Researcher: The target is an antibiotic biosynthesis monooxygenase from Alphaproteobacteria: MIARLWRGRATTQAERYYRHATATVFPELAKLRGHRGAWLLRREVDGQTEFLALTLWDSVDAIKAFAGEDISVAIVEPEGQTALSAYDDFAVHYEVAFTTP

The starting binder is a nanobody, numbered sequentially along its chain: QVKLEESGGGSVQTGGSLRLTCAASGRTSIINIMGWFRQAPGKEREFVSGIRWSGDSTGYADSVKGRFTISRDNAKNTVDLQMNSLKPEDTAIYYCAAGRSFLGGDEEDYYEYWGQGTQVTVSS

In silico complex, binder last:
């Protein structure tokens, strides 16, 4: 199982990004075979809202249905590019070494 | 960097067929969607058809549904547009486009890379 992590920041349009992610992006991810879950985490950093998208996947091949052949490249839809003031160009992947129920 | 090259354009009579091919080269591993747009003289560029690189989702403009078919070959990094039952209204420059978007769509801002275009002319 692989965790995929990506971060973005919003100054004035955090709610716009939240609605886009939760109403559009994450529902479409949930349809993909091998997608196992998603968390959209947030905190305040220097007067900005920082989002962390944490998604779980069965395999690298499962992630490719979302991110294409180069899974390291971040996928940021036009609505997200508009709402965010900054975001990671690359996603980071971790093997899930341990988990609890 | 992604480079897109269109081929297969040309002239045909009403009712004829053409097959366009778009070849992607360079850093093609970042492509998640590909599509075709067209621009007729004096008009805005409009969406024709799109496909997710995984091949599980295709889209068509209403004006071409049932006549045009988009398909892909991941091994060759190509996307084809089979155009049947061509009409004079299909006369345009056809552009191949590609992007990293997962959602995709019929809007140009989903597509980051563009070909130079190929002319399709349909005579009466």
């Amino acid at each position: 199982m692989i965790a995929r992590l990506w971060r973005g920041r919003a100054t004035t349009q955090a709610e716009r990004y939240y609605r886009h992610a939760t109403a559009t992006v994450f529902p479409e991810l949930a349809k993909l075979r091998g997608h196992r879950g998603a968390w959209l985490l947030r905190r305040e950093v220097d007067g900005q809202t920082e989002f962390l998208a944490l998604t779980l996947w069965d395999s690298v091949d499962a992630i490719k249905a979302f991110a294409g052949e180069d899974i390291s490249v971040a996928i940021v839809e036009p609505e997200g590019q508009t709402a965010l003031s900054a975001y990671d160009d690359f996603a980071v992947h971790y093997e899930v070494a341990f988990t609890t129920p | 960097q992604v480079k897109l090259e269109e081929s297969g354009g040309g002239s045909v009579q009403t009712g004829g067929s053409l097959r366009l091919t778009c070849a992607a080269s360079g850093r093609t591993s970042i492509i998640n969607i590909m599509g075709w747009f067209r621009q007729a003289p004096g008009k805005e560029r409009e969406f024709v058809s799109g496909i997710r690189w995984s091949g599980d989702s295709t889209g068509y403009a209403d004006s071409v549904k049932g006549r045009f078919t988009i398909s892909r070959d991941n091994a060759k990094n190509t996307v084809d547009l089979q155009m049947n039952s061509l009409k004079p209204e299909d006369t345009a420059i056809y552009y191949c486009a590609a992007g990293r978007s997962f959602l995709g769509g019929d809007e140009e801002d989903y597509y980051e890379y563009w070909g130079q275009g190929t002319q399709v002319t349909v005579s009466s």

How does it sit?

Modeller: It has no reliably predicted placement on the target. All structures and binding effects here are computed rather than measured. Each variant is compared with its parent, the best design so far.

Researcher: Claim: threonine in place of Ser29 in the binder's CDR1 loop, with phenylalanine in place of Leu103 in CDR3, improves binding. Agree?

Modeller: Disagree; predicted binding is worse. Neither design settles into a dependable pose, so no contacts explain it. Both swaps are dropped.

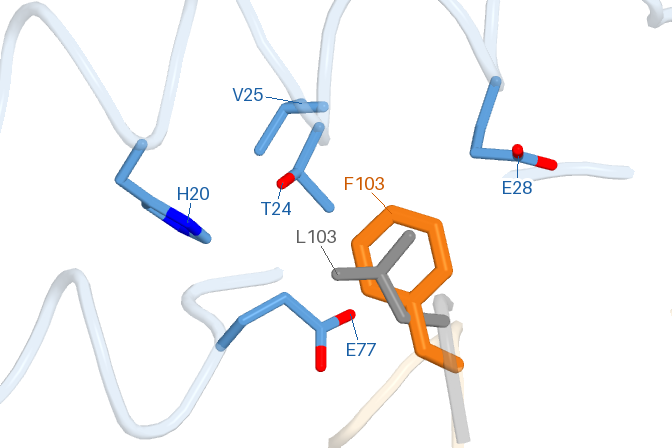
Phenylalanine in place of Leu103 near target Thr24, Val25, Glu28 and Glu77, with the old side chain gray, the new one orange and target residues blue. The close-ups each come from a single predicted structure, whose polar contacts are dashed; the text counts only contacts that most of the models share.

Researcher: With threonine in place of Arg100 in CDR3, is the binder stronger or weaker?

Modeller: Weaker, as modelled. A positive charge goes, but with both placements uncertain, I can't name a lost partner. Arginine stays.

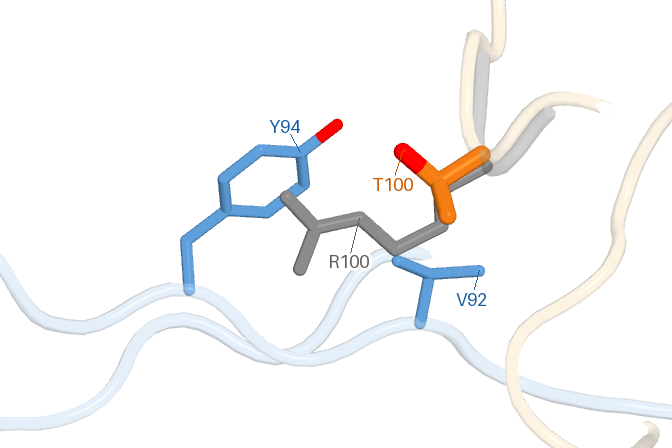
Threonine in place of Arg100 near target Val92 and Tyr94, with the old binder laid onto the new pose.

Researcher: Does leucine in place of Gly55 in CDR2 strengthen binding?

Modeller: Yes, stronger binding is predicted, and a definite pose emerges. Glycine has no side chain, whereas leucine rests against target Lys31 and Leu32. Its hydrocarbon probably suits the lysine's nonpolar stem and the neighbouring leucine. This variant becomes the parent.

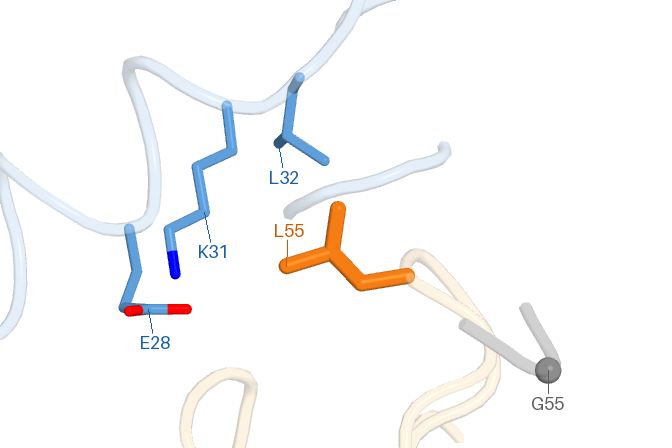
Leucine in place of Gly55 near target Glu28, Lys31 and Leu32, with the old binder laid onto the new pose.

Researcher: How does aspartate in place of Ser29, with phenylalanine in place of Leu55, change binding?

Modeller: It leaves predicted binding about as is. Position 29 keeps its backbone hydrogen bond to target Glu69, but stops packing against it and brings a negative charge near target Asp70. Phenylalanine covers the same target pair as leucine, Lys31 and Leu32. The swaps could be neutral or could offset each other; neither is kept.

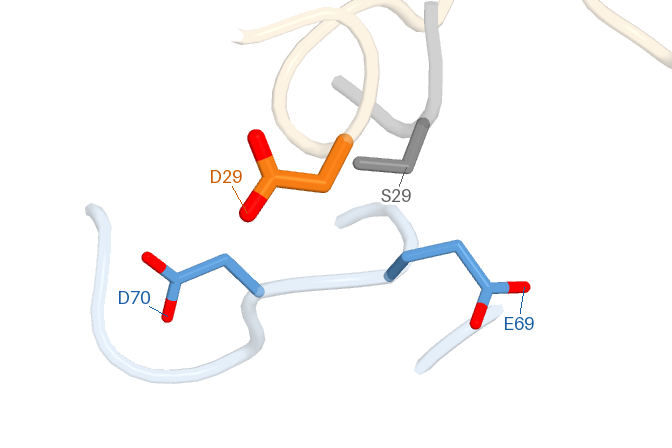
Aspartate in place of Ser29 near target Glu69 and Asp70.

Researcher: Alanine in place of Ser101 in CDR3: good idea or bad for binding?

Modeller: Bad; predicted affinity drops sharply and the pose becomes uncertain. Serine hydrogen-bonds to target Glu77. Alanine lacks only the hydroxyl, which suggests that bond is an anchor. Serine stays.

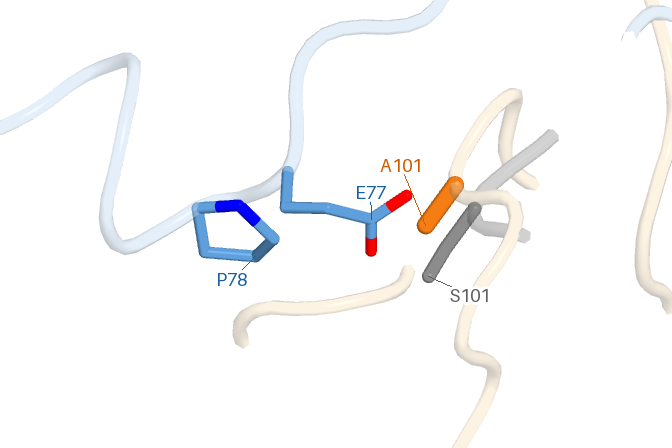
Alanine in place of Ser101 near target Glu77 and Pro78.

Researcher: Claim: leucine in place of Phe102 in CDR3 makes a better binder. Agree?

Modeller: Disagree; it is predicted to bind far worse, with no reliable placement. The parent's ring lies against target Glu28, Leu29, Leu32 and Phe66, while its backbone hydrogen-bonds to target Glu77. Leucine is also hydrophobic, but probably cannot fill that largely nonpolar patch. The ring stays.

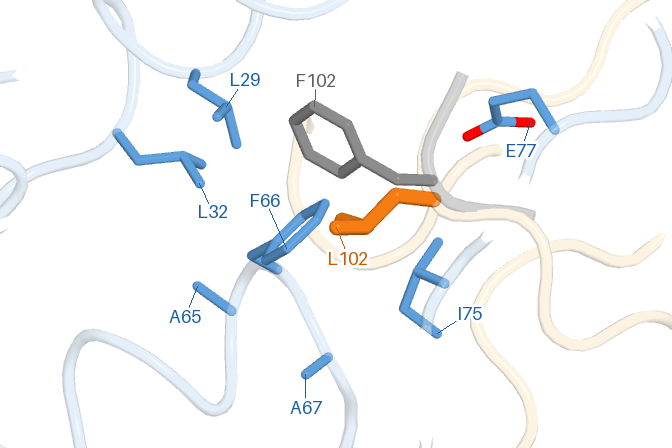
Leucine in place of Phe102, laid onto the parent's pose, near target Leu29, Leu32, Phe66 and Glu77.

Researcher: Would valine in place of Asp109 in CDR3 give a stronger or weaker binder?

Modeller: Weaker in the prediction, and its pose is unclear. Aspartate leans on target Pro78, a contact that doesn't explain why valine does worse. Perhaps this spot prefers a polar side chain. The parent stands.

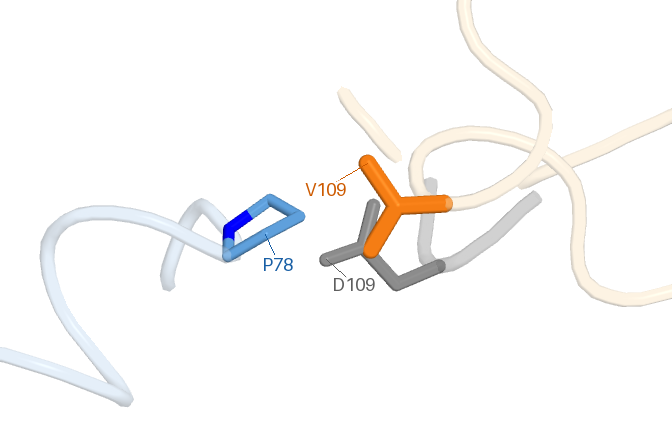
Valine in place of Asp109 near target Pro78.

Researcher: Does aspartate in place of Asn32 in CDR1, with tryptophan in place of Arg52 in CDR2, strengthen binding?

Modeller: No, predicted binding weakens greatly and no clear pose remains. Asparagine hydrogen-bonds to the backbone of target Phe66, and arginine forms a salt bridge with target Glu28. Aspartate lacks the amide donor and tryptophan the charge, so either could be responsible. Both are dropped.

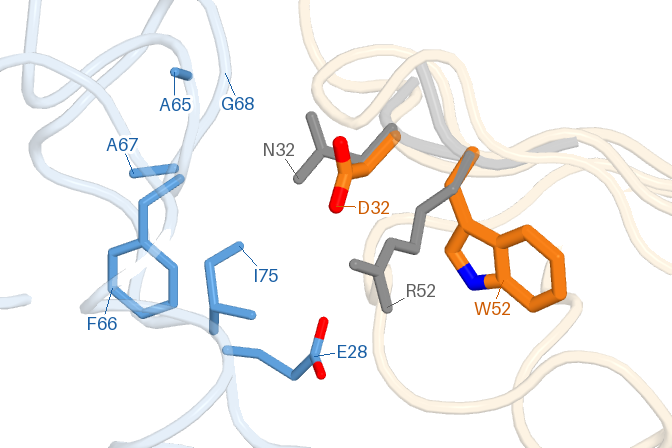
Aspartate in place of Asn32 and tryptophan in place of Arg52, laid onto the parent's pose, near target Glu28 and Phe66.

Researcher: What does aspartate in place of Ser101 do to binding?

Modeller: It badly erodes predicted binding and unsettles the pose. Like alanine, a charged aspartate cannot donate serine's hydrogen bond to target Glu77, and it may also repel that glutamate. It isn't kept.

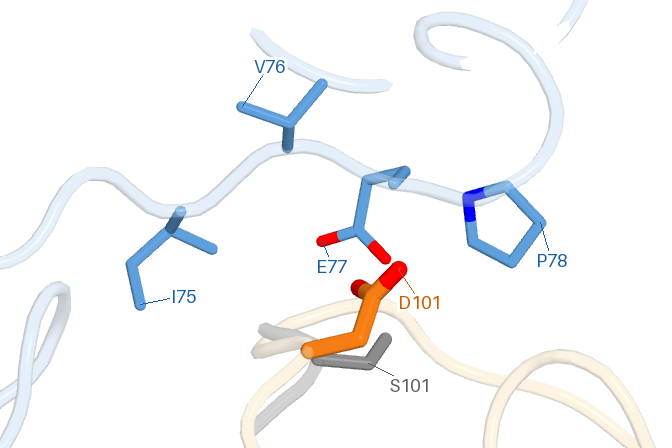
Aspartate in place of Ser101, laid onto the parent's pose, near target Ile75, Glu77 and Pro78.

Researcher: Arginine in place of Ser101: good idea or bad?

Modeller: Bad; computed binding falls steeply, without a trustworthy pose. An opposite charge might seem ideal for target Glu77, but the site apparently needs serine's short reach as well as a hydrogen-bond donor. The parent is unchanged.

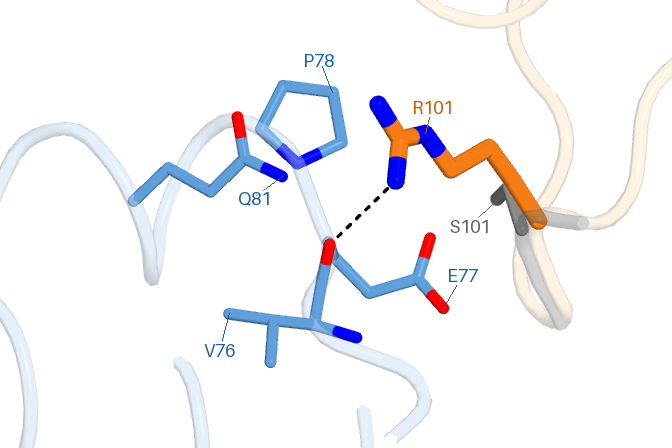
Arginine in place of Ser101 near target Val76, Glu77, Pro78 and Gln81.

Researcher: Claim: tyrosine in place of Arg52 improves on the parent. Agree?

Modeller: Disagree; predicted binding is much worse and the placement doubtful. Tyrosine can hydrogen-bond but cannot make the salt bridge to target Glu28. This lone swap suggests the charge pairing matters, and arginine stays.

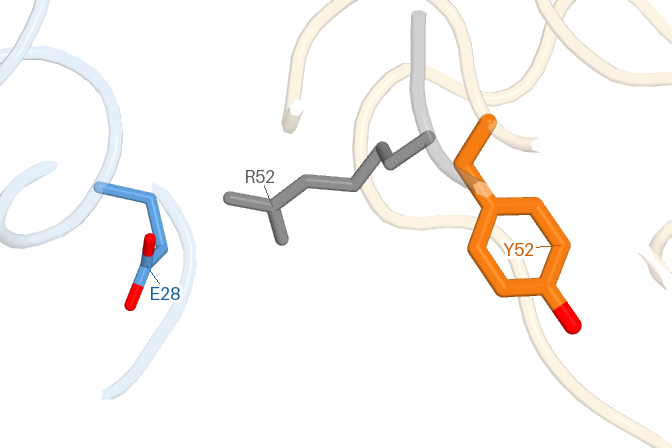
Tyrosine in place of Arg52 near target Glu28.

Researcher: With phenylalanine in place of Arg52 and glutamate in place of Ser101, is binding stronger or weaker?

Modeller: Much weaker, as modelled, with no settled pose. The swaps remove the partners of target Glu28 and Glu77 together, so I can't divide the blame. Neither is carried forward.

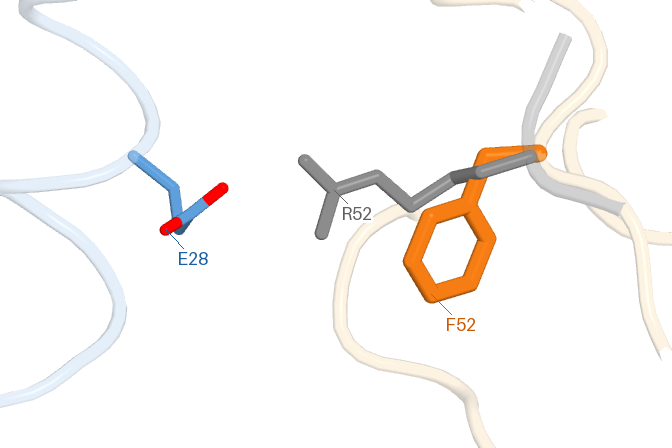
Phenylalanine in place of Arg52, laid onto the parent's pose, near target Glu28.

Researcher: Does threonine in place of Ser54 in CDR2, with leucine in place of Phe102, bring stronger binding?

Modeller: No, predicted binding is far weaker and the pose uncertain. Ser54 touches target Ala65 and hydrogen-bonds to its backbone. Losing the Phe102 ring is already very costly alone, so this says little about threonine. Both are discarded.

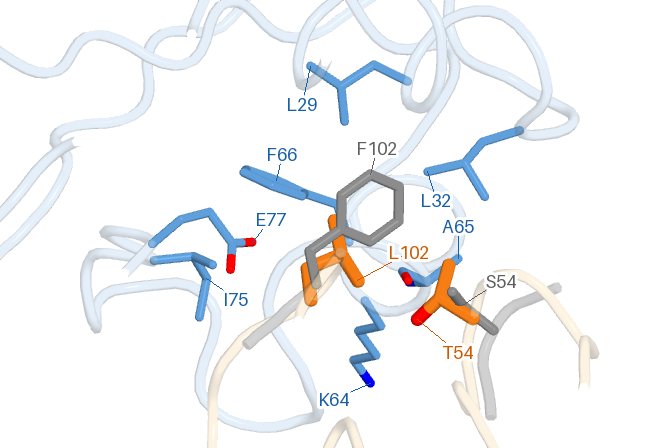
Leucine in place of Phe102 and threonine in place of Ser54, laid onto the parent's pose, near target Leu29, Leu32, Ala65 and Phe66.

Researcher: How does valine in place of Phe102 affect binding?

Modeller: It severely erodes computed binding, leaving no firm placement. Valine is smaller still than leucine and presumably cannot span target Leu29, Leu32 and Phe66. Phenylalanine remains.

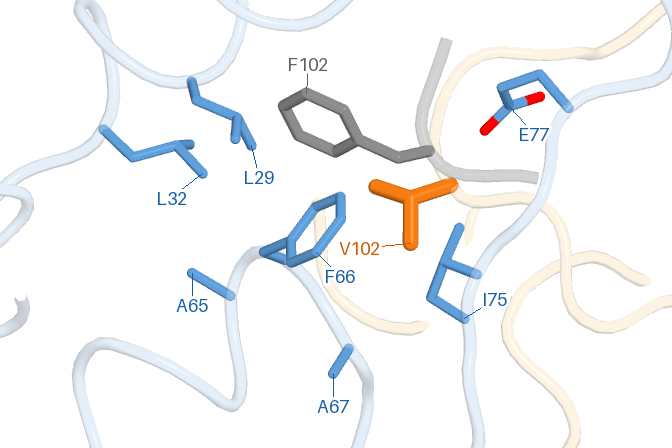
Valine in place of Phe102 near target Leu29, Leu32 and Phe66.

Researcher: Phenylalanine in place of Leu103, by itself: good idea or bad?

Modeller: Bad; predicted affinity plunges and the pose is no longer dependable. Leucine nestles against target Thr24, Val25, Glu28 and Glu77, with a backbone hydrogen bond to the last. A broad, rigid ring may not fit there. Leucine stays.

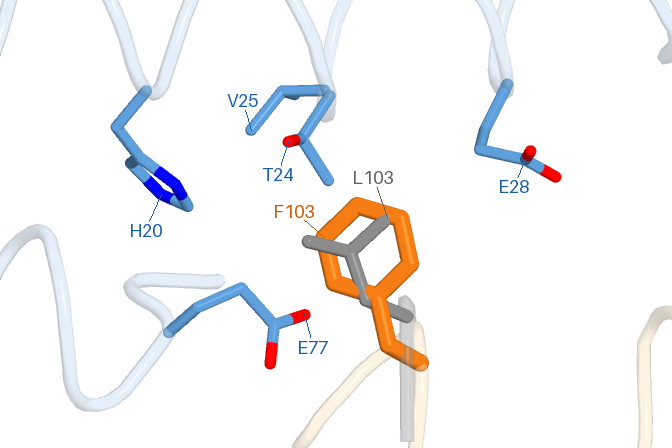
Phenylalanine in place of Leu103 near target His20, Thr24, Val25, Glu28 and Glu77.

Researcher: Claim: serine in place of Gly104 in CDR3 gives a better binder. Agree?

Modeller: Disagree; it is predicted to be far worse, with an unresolved pose. Glycine only grazes target Glu77, so contacts don't account for this. The loop may need a backbone bend that glycine makes easily. Glycine is retained.

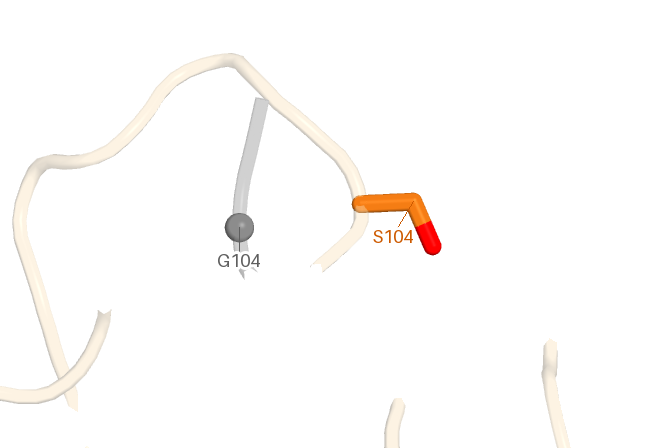
Serine in place of Gly104, with no target residue close enough to draw.

Researcher: Would alanine in place of Ser54, with arginine in place of Asp109, be stronger or weaker?

Modeller: Stronger, by prediction. Arginine keeps the contact with target Pro78 and adds a salt bridge to target Glu79, which the binder's Tyr110 now also packs against and hydrogen-bonds to. Alanine gives up the hydrogen bond to target Ala65, just brushing it and target Leu32. The new charge pair is a plausible cause, but neither swap is isolated. Both enter the new parent.

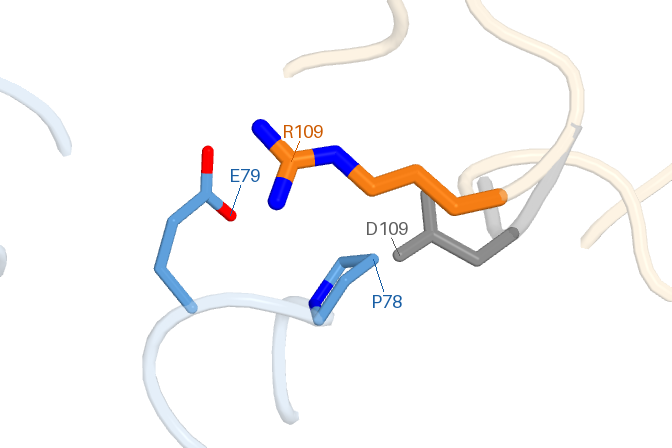
Arginine in place of Asp109 near target Pro78 and Glu79.

Researcher: Does leucine in place of Asn32 strengthen binding?

Modeller: Yes, predicted binding is much stronger. In this parent, asparagine only skims target Phe66, Ala67, Gly68 and Ile75. Leucine packs against Ala67 and Ile75, whose nonpolar side chains probably suit it better. Elsewhere, the binder's Arg52 now rests on target Glu28, and its Arg100 gains hydrogen bonds to the backbone of target Ala67 and Asp70, though its Ser29 loses the backbone bond to target Glu69. This becomes the parent.

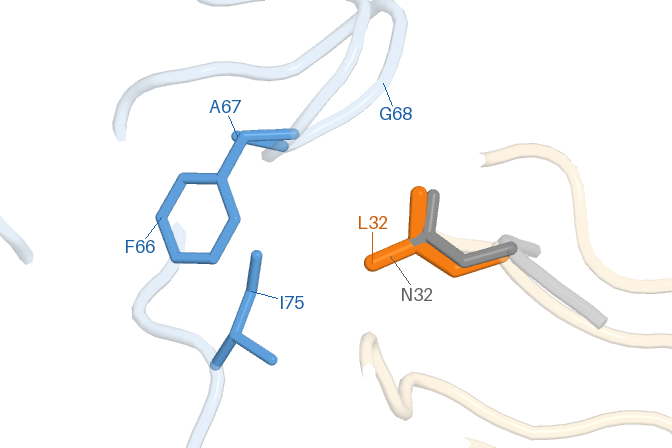
Leucine in place of Asn32 near target Phe66, Ala67, Gly68 and Ile75.

Researcher: What does asparagine in place of Arg52, with leucine in place of Phe102, do to binding?

Modeller: It sharply erodes predicted binding, and the pose loses definition. Asparagine cannot form the salt bridge to target Glu28, and leucine removes the ring from target Leu29, Leu32 and Phe66. Either could suffice; both are dropped.

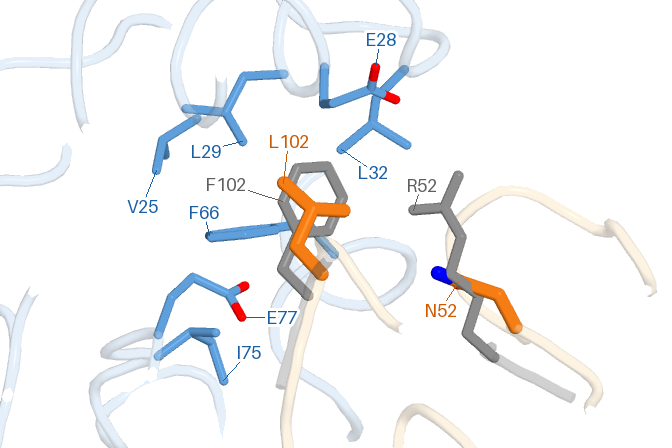
Leucine in place of Phe102 and asparagine in place of Arg52 near target Glu28, Leu29, Leu32 and Phe66.

Researcher: Which design comes out best?

Modeller: The one carrying Leu32, Ala54, Leu55 and Arg109: QVKLEESGGGSVQTGGSLRLTCAASGRTSIILIMGWFRQAPGKEREFVSGIRWALDSTGYADSVKGRFTISRDNAKNTVDLQMNSLKPEDTAIYYCAAGRSFLGGDEERYYEYWGQGTQVTVSS

It is predicted to bind far better than the start, with a confidently modelled interface.

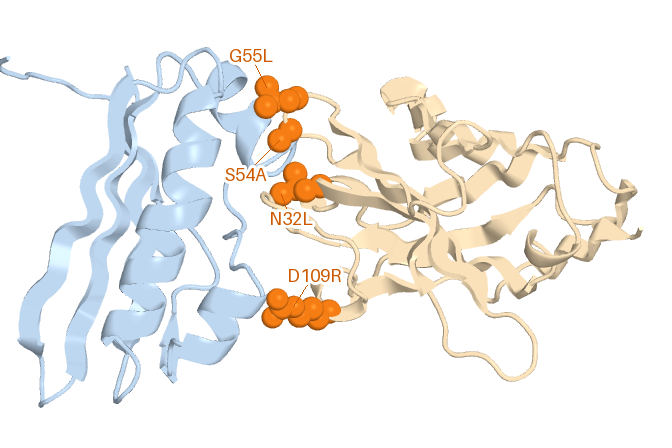
The whole final complex, target pale blue and binder pale orange, with side chains that differ from the start as orange spheres.

Researcher: What does this target want from a binder?

Modeller: The predictions favor fitted hydrophobic side chains alongside partners for its glutamates. In CDR3, that means an aromatic ring at 102 against target Leu29, Leu32 and Phe66, leucine at 103 against target Thr24 and Val25, and glycine at 104. Target Glu77 takes hydrogen bonds from the binder's small Ser101 and the backbone of 102 and 103.

They also favor leucine at binder position 32 for target Ala67 and Ile75, and at 55 for target Lys31 and Leu32. The binder's Arg52 pairs with target Glu28, and its Arg109 and Tyr110 meet target Pro78 and Glu79. Its Arg100 hydrogen-bonds to the backbone of target Ala67, Asp70, Val73 and Ala74, despite lying near the like charge of target Arg4.

They disfavor removing the charge at 52 or 100, replacing Ser101, shrinking 102, enlarging 103 or 104, and placing valine at 109.